# Fitting a nanobody to a charged face of a ParA protein

The nanobody covered a patch of helices, strands and loops on a ParA family protein from Bacillota. This surface was largely acidic, with basic and aromatic side chains scattered among the carboxylates.

Target sequence: MKLKKSKKIMAYSTKGGVGKSTSLLTIAQYFSKKGYRICIIDADPQANLSKTILKDEVFKDEYLSMTDLFSAKVDCEKVHKAIYNVTDNLDIIGSSLALVNSEQLVRSNTMCDQGRIINKITQCIEDEYDIILLDFNPFPSLLTTNGFIASDFVIIPTTCDEWAADGVATTLSQIYQVIEGFGKEIKYKVLINQKSRNKDDRAFEEEINAQLNADQLFKTNIHYQAKPFKNKDICVTDFNKGNTTVGQEWQSVLDEIEREVLR

Starting nanobody: QVQLVESGGGMVQPGGSLRLSCAASGFTLGSYHMSWVRRAPGKGPEWVSYITFRGGFTDYADSVKGRFTISRDNAKNTLYLQMNSLKPEDTALYYCARNGGSYHRFGFGIWGQGTQVTVSS

Backbone model:
Amino acid sequence: MKLKKSKKIMAYSTKGGVGKSTSLLTIAQYFSKKGYRICIIDADPQANLSKTILKDEVFKDEYLSMTDLFSAKVDCEKVHKAIYNVTDNLDIIGSSLALVNSEQLVRSNTMCDQGRIINKITQCIEDEYDIILLDFNPFPSLLTTNGFIASDFVIIPTTCDEWAADGVATTLSQIYQVIEGFGKEIKYKVLINQKSRNKDDRAFEEEINAQLNADQLFKTNIHYQAKPFKNKDICVTDFNKGNTTVGQEWQSVLDEIEREVLR
Amino acid sequence: QVQLVESGGGMVQPGGSLRLSCAASGFTLGSYHMSWVRRAPGKGPEWVSYITFRGGFTDYADSVKGRFTISRDNAKNTLYLQMNSLKPEDTALYYCARNGGSYHRFGFGIWGQGTQVTVSS
């Protein structure tokens, strides 16, 4: 039944500092608290998300991660062994720097379906989870190609700086190449993050609106607040602590995701 | 108060069967992967079995594979272990545990008090 199929959501940008990991953590926290069962898959070799969530666990000898799973032959028992519980309804499969080596081994293996490895990994667990969230490094690679092929929806966070429009255009070009090359339908939306009320940010918003259809943008922008939007815990956005404007904006974005992706 | 309470242990002859139950309170069982762990006399804890949220994946220690079956009823907030073809070496105190880390390690945050299983002629 279509309602029981897990939805795979990727947050991706070719530029750092745009709120990619914050967006994923906000989605994870919100929907897990609503009763959705969620697995985060960290496929970024820098493993910043894994280190934030799993802390000391990522340094233990027995740590299993995407490094161990990203292989020409996907082993579903090993996939399940790499799942770490974070909190109620929320799990993670982490990453490590050695994922670069796993990626290189796969690239050298011309006898395997190199683009569908992460899709096969998600298939091992899709009956257990409603949402699978995918995190990748910002640069095009075999890992990010695997991400696009596996994903049902791509969130493209951006800020209102000089280079952000080029980053959005590059990301959309990559999505288009996957759609054409693999016949995969991928829904995506750009999320304008850290927006200020100044004239330059309004001019940037107008430029983005001129390049994109209304259905390629979230209807709500996330405005800048004085305190950092990244947190050391998985509670990146506390929607009801002090009833903040940014919290209300995130609620609107999350409602849009639920309506347009999860239903 | 988060709590796990095991029951269904007892004495049984070799080749016999028992069904263990674990009642969870103070939290939603269906939000967690769960395990059974046992402690034989004079030994440390041994992982026995694992089950995911919805029961779509299960795993067993080699020593019990094919004889034991883990199951869950999330509507009743209860975990089960069906133990068949019991052997004297299965004699142990059996705990259910809420997985708090990797399931292949004993990184469990919450345990029950255990239920004794004794297999002897």

Every structure and binding outcome here came from computation rather than experiment. Numbering is sequential along each chain and follows no antibody scheme.

## Step 1: Y32W/Y103E/H104Q

Taken as a whole, Y32W/Y103E/H104Q was predicted to bind less tightly than the starting design. In CDR1, Y32 had rested against target N85 and D88, hydrogen-bonding to the latter. In CDR3, Y103 had leaned on target K81, while H104 only grazed the surface. The variant could not be placed reliably, so the missing tyrosine hydroxyl at 32 was just one possible cause.

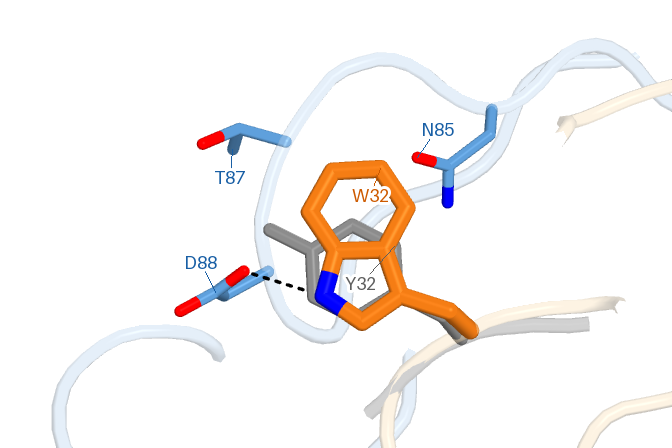
Y32W beside target N85, T87 and D88, with the old side chain gray, the new one orange and target residues blue. Here and below, any dashes link polar atoms that lie close in one sampled model; some don't hold up in repeat predictions, and the text doesn't count them.

## Step 2: F57Y/S102I

After F57Y/S102I, the binder showed a computed loss in affinity. F57 in CDR2 had lain against the target helix at E77 and H80, and S102 in CDR3 against target Y84. Either site may have lacked room for a larger group, but no dependable pose emerged.

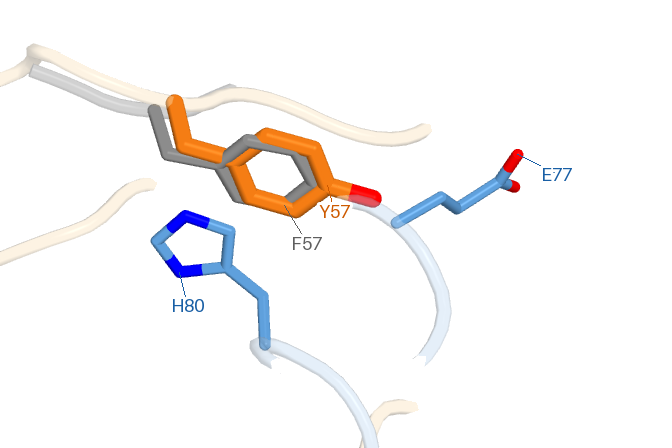
F57Y beside target E77 and H80.

## Step 3: F53E/R54W/R105K

In the model, F53E/R54W/R105K appeared to leave the nanobody worse at binding. CDR2 residue F53 had covered target R37, N89, D91 and Y129, while R54 and CDR3 residue R105 formed salt bridges to target D130 and E62, respectively. The new geometry was uncertain, but adding a carboxylate and removing a positive charge plausibly suited this acidic patch poorly.

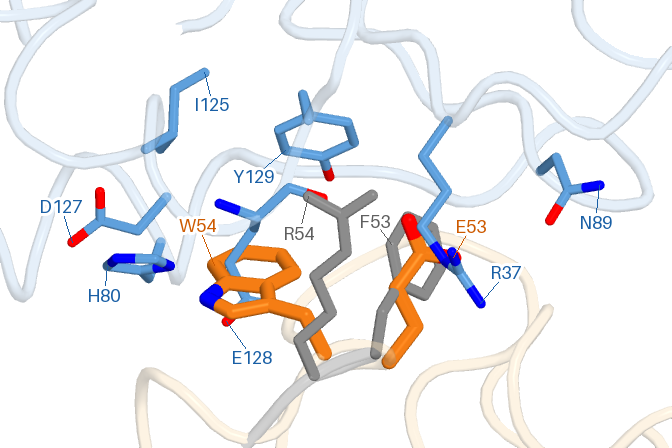
F53E/R54W laid onto the earlier pose, near target R37, D127, E128 and Y129.

## Step 4: F53R/F57Y

The F53R/F57Y variant was predicted to bind worse. Its placement was unresolved, though an arginine replacing the F53 ring might have been repelled by target R37. F57Y had now appeared in two losing variants, never by itself.

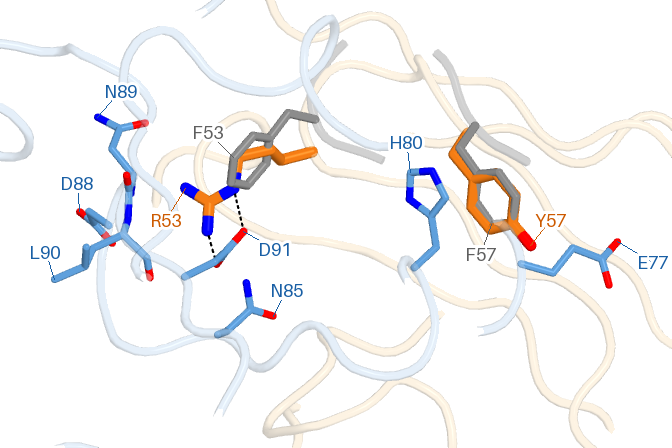
F53R/F57Y with target E77, H80, N89 and D91.

## Step 5: Y32N/S102F/Y103S

Taken together, Y32N/S102F/Y103S gave a binder expected to hold less tightly than the start. It removed the rings lying on target N85, D88 and K81 and added one beside target Y84. Lost aromatic packing was a reasonable suspect, although the model settled on no clear arrangement.

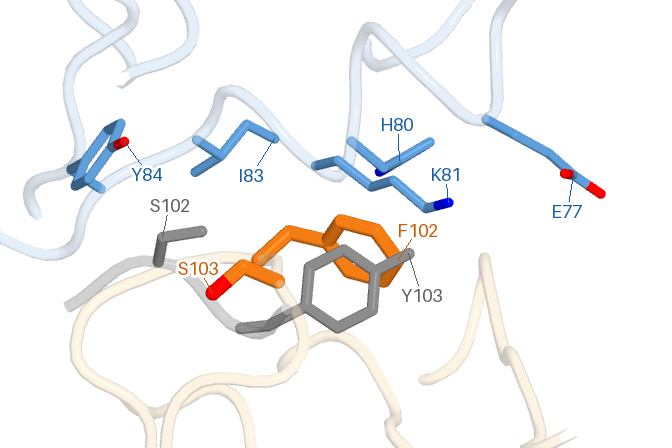
S102F/Y103S laid onto the earlier pose, near target H80, K81 and Y84.

## Step 6: L29F/G56S/H104E

With L29F/G56S/H104E, the binder showed a predicted gain in affinity. In CDR2, G56 had offered target E128 only a backbone hydrogen bond. Serine kept it, added a side-chain bond, and nestled against target D127 and E128. E104 turned the glancing contact of histidine into a salt bridge with target K81, while position 29 in CDR1 made no lasting contact either way.

Nearby, the binder's G55 backbone also bonded to E128, though R54 lost its bond to the D127 backbone and S102 left target Y84. The new polar contacts probably outweighed those losses, but no substitution was isolated. All three were carried forward.

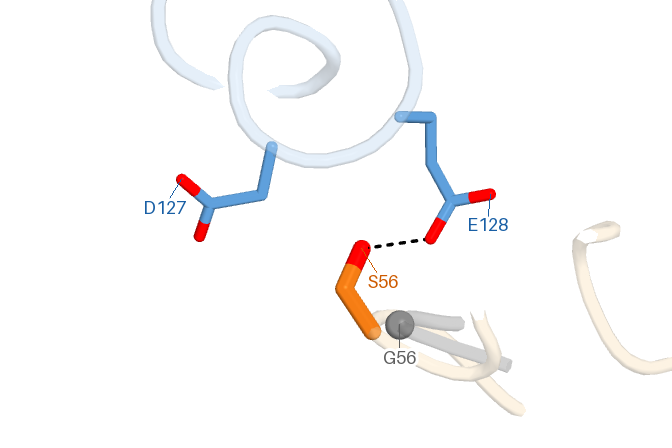
G56S beside target D127 and E128.

## Step 7: Y50N/S56K

As modelled, Y50N/S56K left binding far worse than in the best design so far. Y50 in CDR2 had merely brushed target H80, whereas S56 had bonded to target E128. With no trustworthy pose, I could only infer that a complementary charge might not replace a short, well-placed hydroxyl.

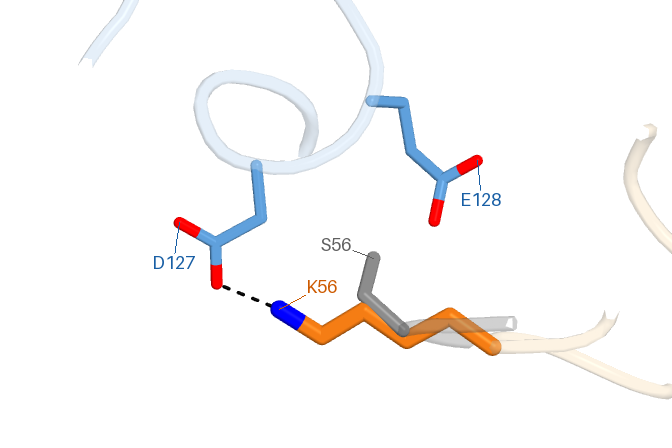
S56K beside target D127 and E128.

## Step 8: Y32N/N99Y/Y103E

The Y32N/N99Y/Y103E variant was computed to bind much worse. Binder Y32 had engaged target N85 and D88, Y103 had covered target H80 and K81, and N99 in CDR3 had hardly reached N85. The complex was poorly defined, but as in steps 1 and 5, replacing both tyrosines accompanied a loss.

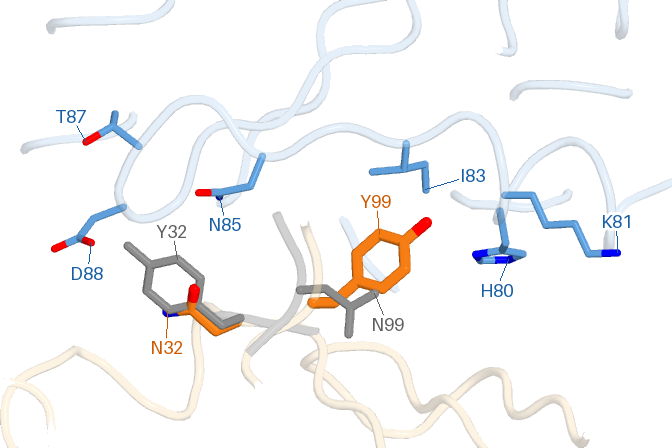
Y32N/N99Y laid onto the earlier pose, near target I83, N85 and D88.

## Step 9: S31Q/T52R

As a pair, S31Q/T52R was predicted to make binding far less tight. S31 in CDR1 had hydrogen-bonded to target N89, and T52 in CDR2 to target E128. Longer side chains may have overshot these close partners, though their positions could not be established.

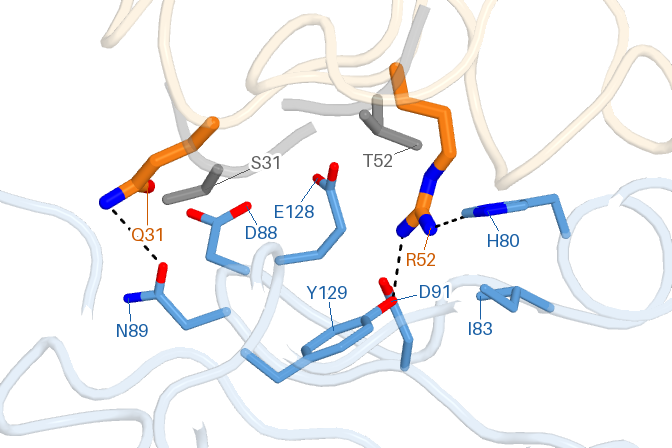
S31Q/T52R with target D88, N89, E128 and Y129.

## Step 10: G30Y/T52N/F53N

After G30Y/T52N/F53N, modelled affinity fell sharply. The backbone of G30 in CDR1 had bonded to target R37, T52 had held target E128, and F53 had lain across R37, E128 and Y129. No convincing pose remained to show which change mattered.

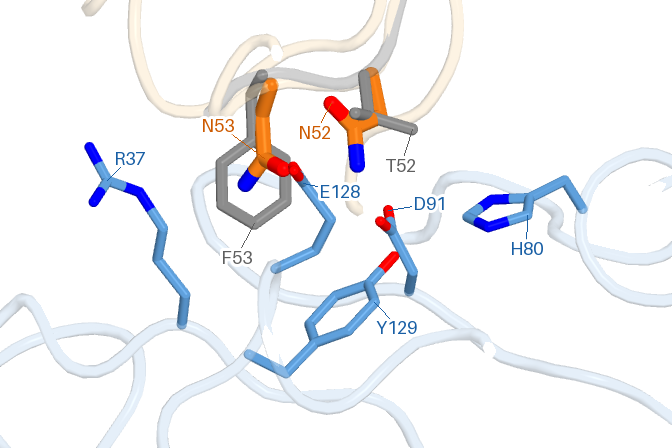
T52N/F53N laid onto the earlier pose, near target R37, E128 and Y129.

## Step 11: T52K/F53Y/S56Y

In the model, T52K/F53Y/S56Y appeared to make a much poorer binder. All three original residues had gripped target E128, T52 and S56 with their hydroxyls and F53 with its backbone and ring. Enlarging them together may have crowded that glutamate, although the resulting geometry was unreliable.

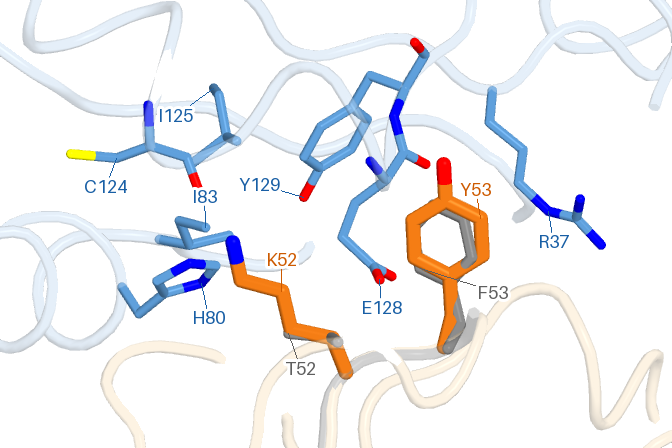
T52K/F53Y laid onto the earlier pose, near target R37, H80, E128 and Y129.

## Step 12: F53A/G107P

The F53A/G107P variant was predicted to bind far better than the best design so far. A53 gave up the ring's packing against target R37, E128 and Y129 but kept the backbone bond to E128. Binder H33 now pressed against E128 and R54 against target K2, while G55 and S56 lost their backbone bonds to E128 and S56 its packing there. Position 107 in CDR3 had no persistent target contact before or after.

These contacts did not readily explain so large a gain. Alanine may have relieved crowding, or proline may have stiffened CDR3. Both substitutions were carried forward.

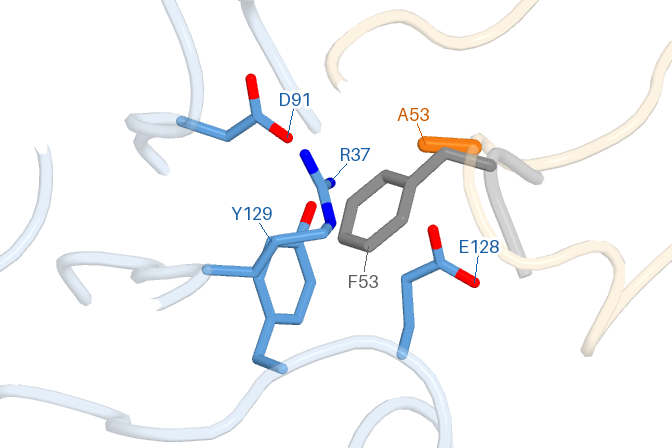
F53A with target R37, D91, E128 and Y129.

## Step 13: S56L/F57T/E104G

Taken as a whole, S56L/F57T/E104G was expected to bind far less tightly than the new best design. It removed the hydroxyl bonded to target E128, the ring on target E77 and H80, and the carboxylate paired with target K81. Any of these could have mattered, and the variant found no well-defined pose.

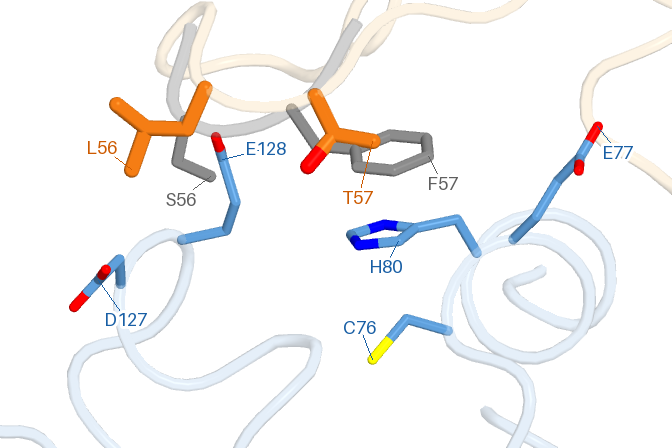
S56L/F57T with target E77, H80, D127 and E128.

## Step 14: S56F/G101S

After S56F/G101S, the binder showed a large predicted loss in affinity. Phenylalanine could not supply the S56 side-chain bond to target E128. G101 in CDR3 had only skimmed target I83 and Y84, but serine might have restricted its backbone. Neither idea could be checked against a reliable structure.

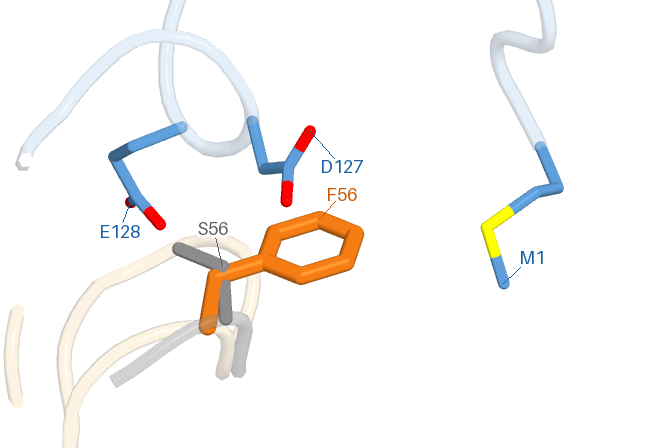
S56F beside target M1, D127 and E128.

## Step 15: T28R/S56Y

As modelled, T28R/S56Y left the nanobody far worse at binding. In CDR1, R28 stayed peripheral like the threonine, grazing target D88 and now N89. Y56 still lay on target D127 and hydrogen-bonded to target K2, but held E128 through its backbone instead of its side chain.

Elsewhere, binder S31 lost its packing against target D88 and N89, and H33 its bond to target Y129. Accommodating the larger residues may therefore have unsettled CDR1.

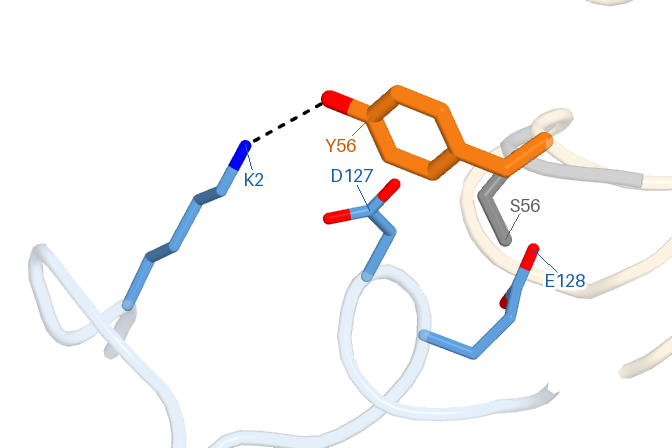
S56Y beside target K2, D127 and E128.

## Step 16: A53R/F57Y/R105D

The A53R/F57Y/R105D variant was computed to bind much worse. It restored bulk at 53, added a hydroxyl to the ring on target E77 and H80, and put an acid where R105 had rested on target E62. Repulsion from target R37 and E62 was plausible, though the pose was too uncertain to tell.

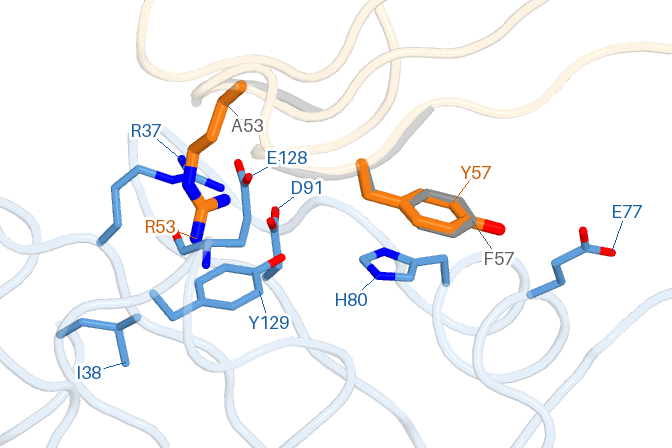
A53R/F57Y laid onto the earlier pose, near target R37, E77, H80 and E128.

## What this target wants from a binder

The best design overall came from step 12 and carried L29F/F53A/G56S/H104E/G107P. It was predicted to bind far better than the start, with a confidently modelled interface.

Final nanobody: QVQLVESGGGMVQPGGSLRLSCAASGFTFGSYHMSWVRRAPGKGPEWVSYITARGSFTDYADSVKGRFTISRDNAKNTLYLQMNSLKPEDTALYYCARNGGSYERFPFGIWGQGTQVTVSS

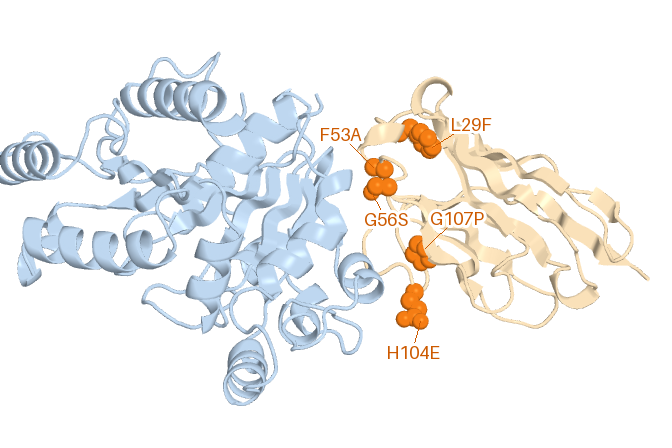
The final complex, with the target pale blue, the binder pale orange and side chains that differ from the start as orange spheres.

The predictions favored a compact CDR2 around target E128, with short hydroxyl side chains at binder 52 and 56, alanine at 53, and R54 paired with target D130. In CDR1 they favored keeping hydrogen-bonding residues: S31 for target N89, Y32 for D88, and H33 for D91 and Y129. The target helix spanning E77 to K81 took the binder's aromatic F57 and Y103, plus a glutamate at 104 facing the lysine. Binder F29 and P107 accompanied the gains without steady contact, and their own contributions remained unknown.

The predictions disfavored variants with larger residues at 52 or 56, polar or charged ones at 53, a replacement for F57, or the loss of both Y32 and Y103, although all these changes came in combination. Despite the acidic surface, no variant introducing lysine or arginine improved predicted binding, which suggested that charge helped only where it met a specific partner.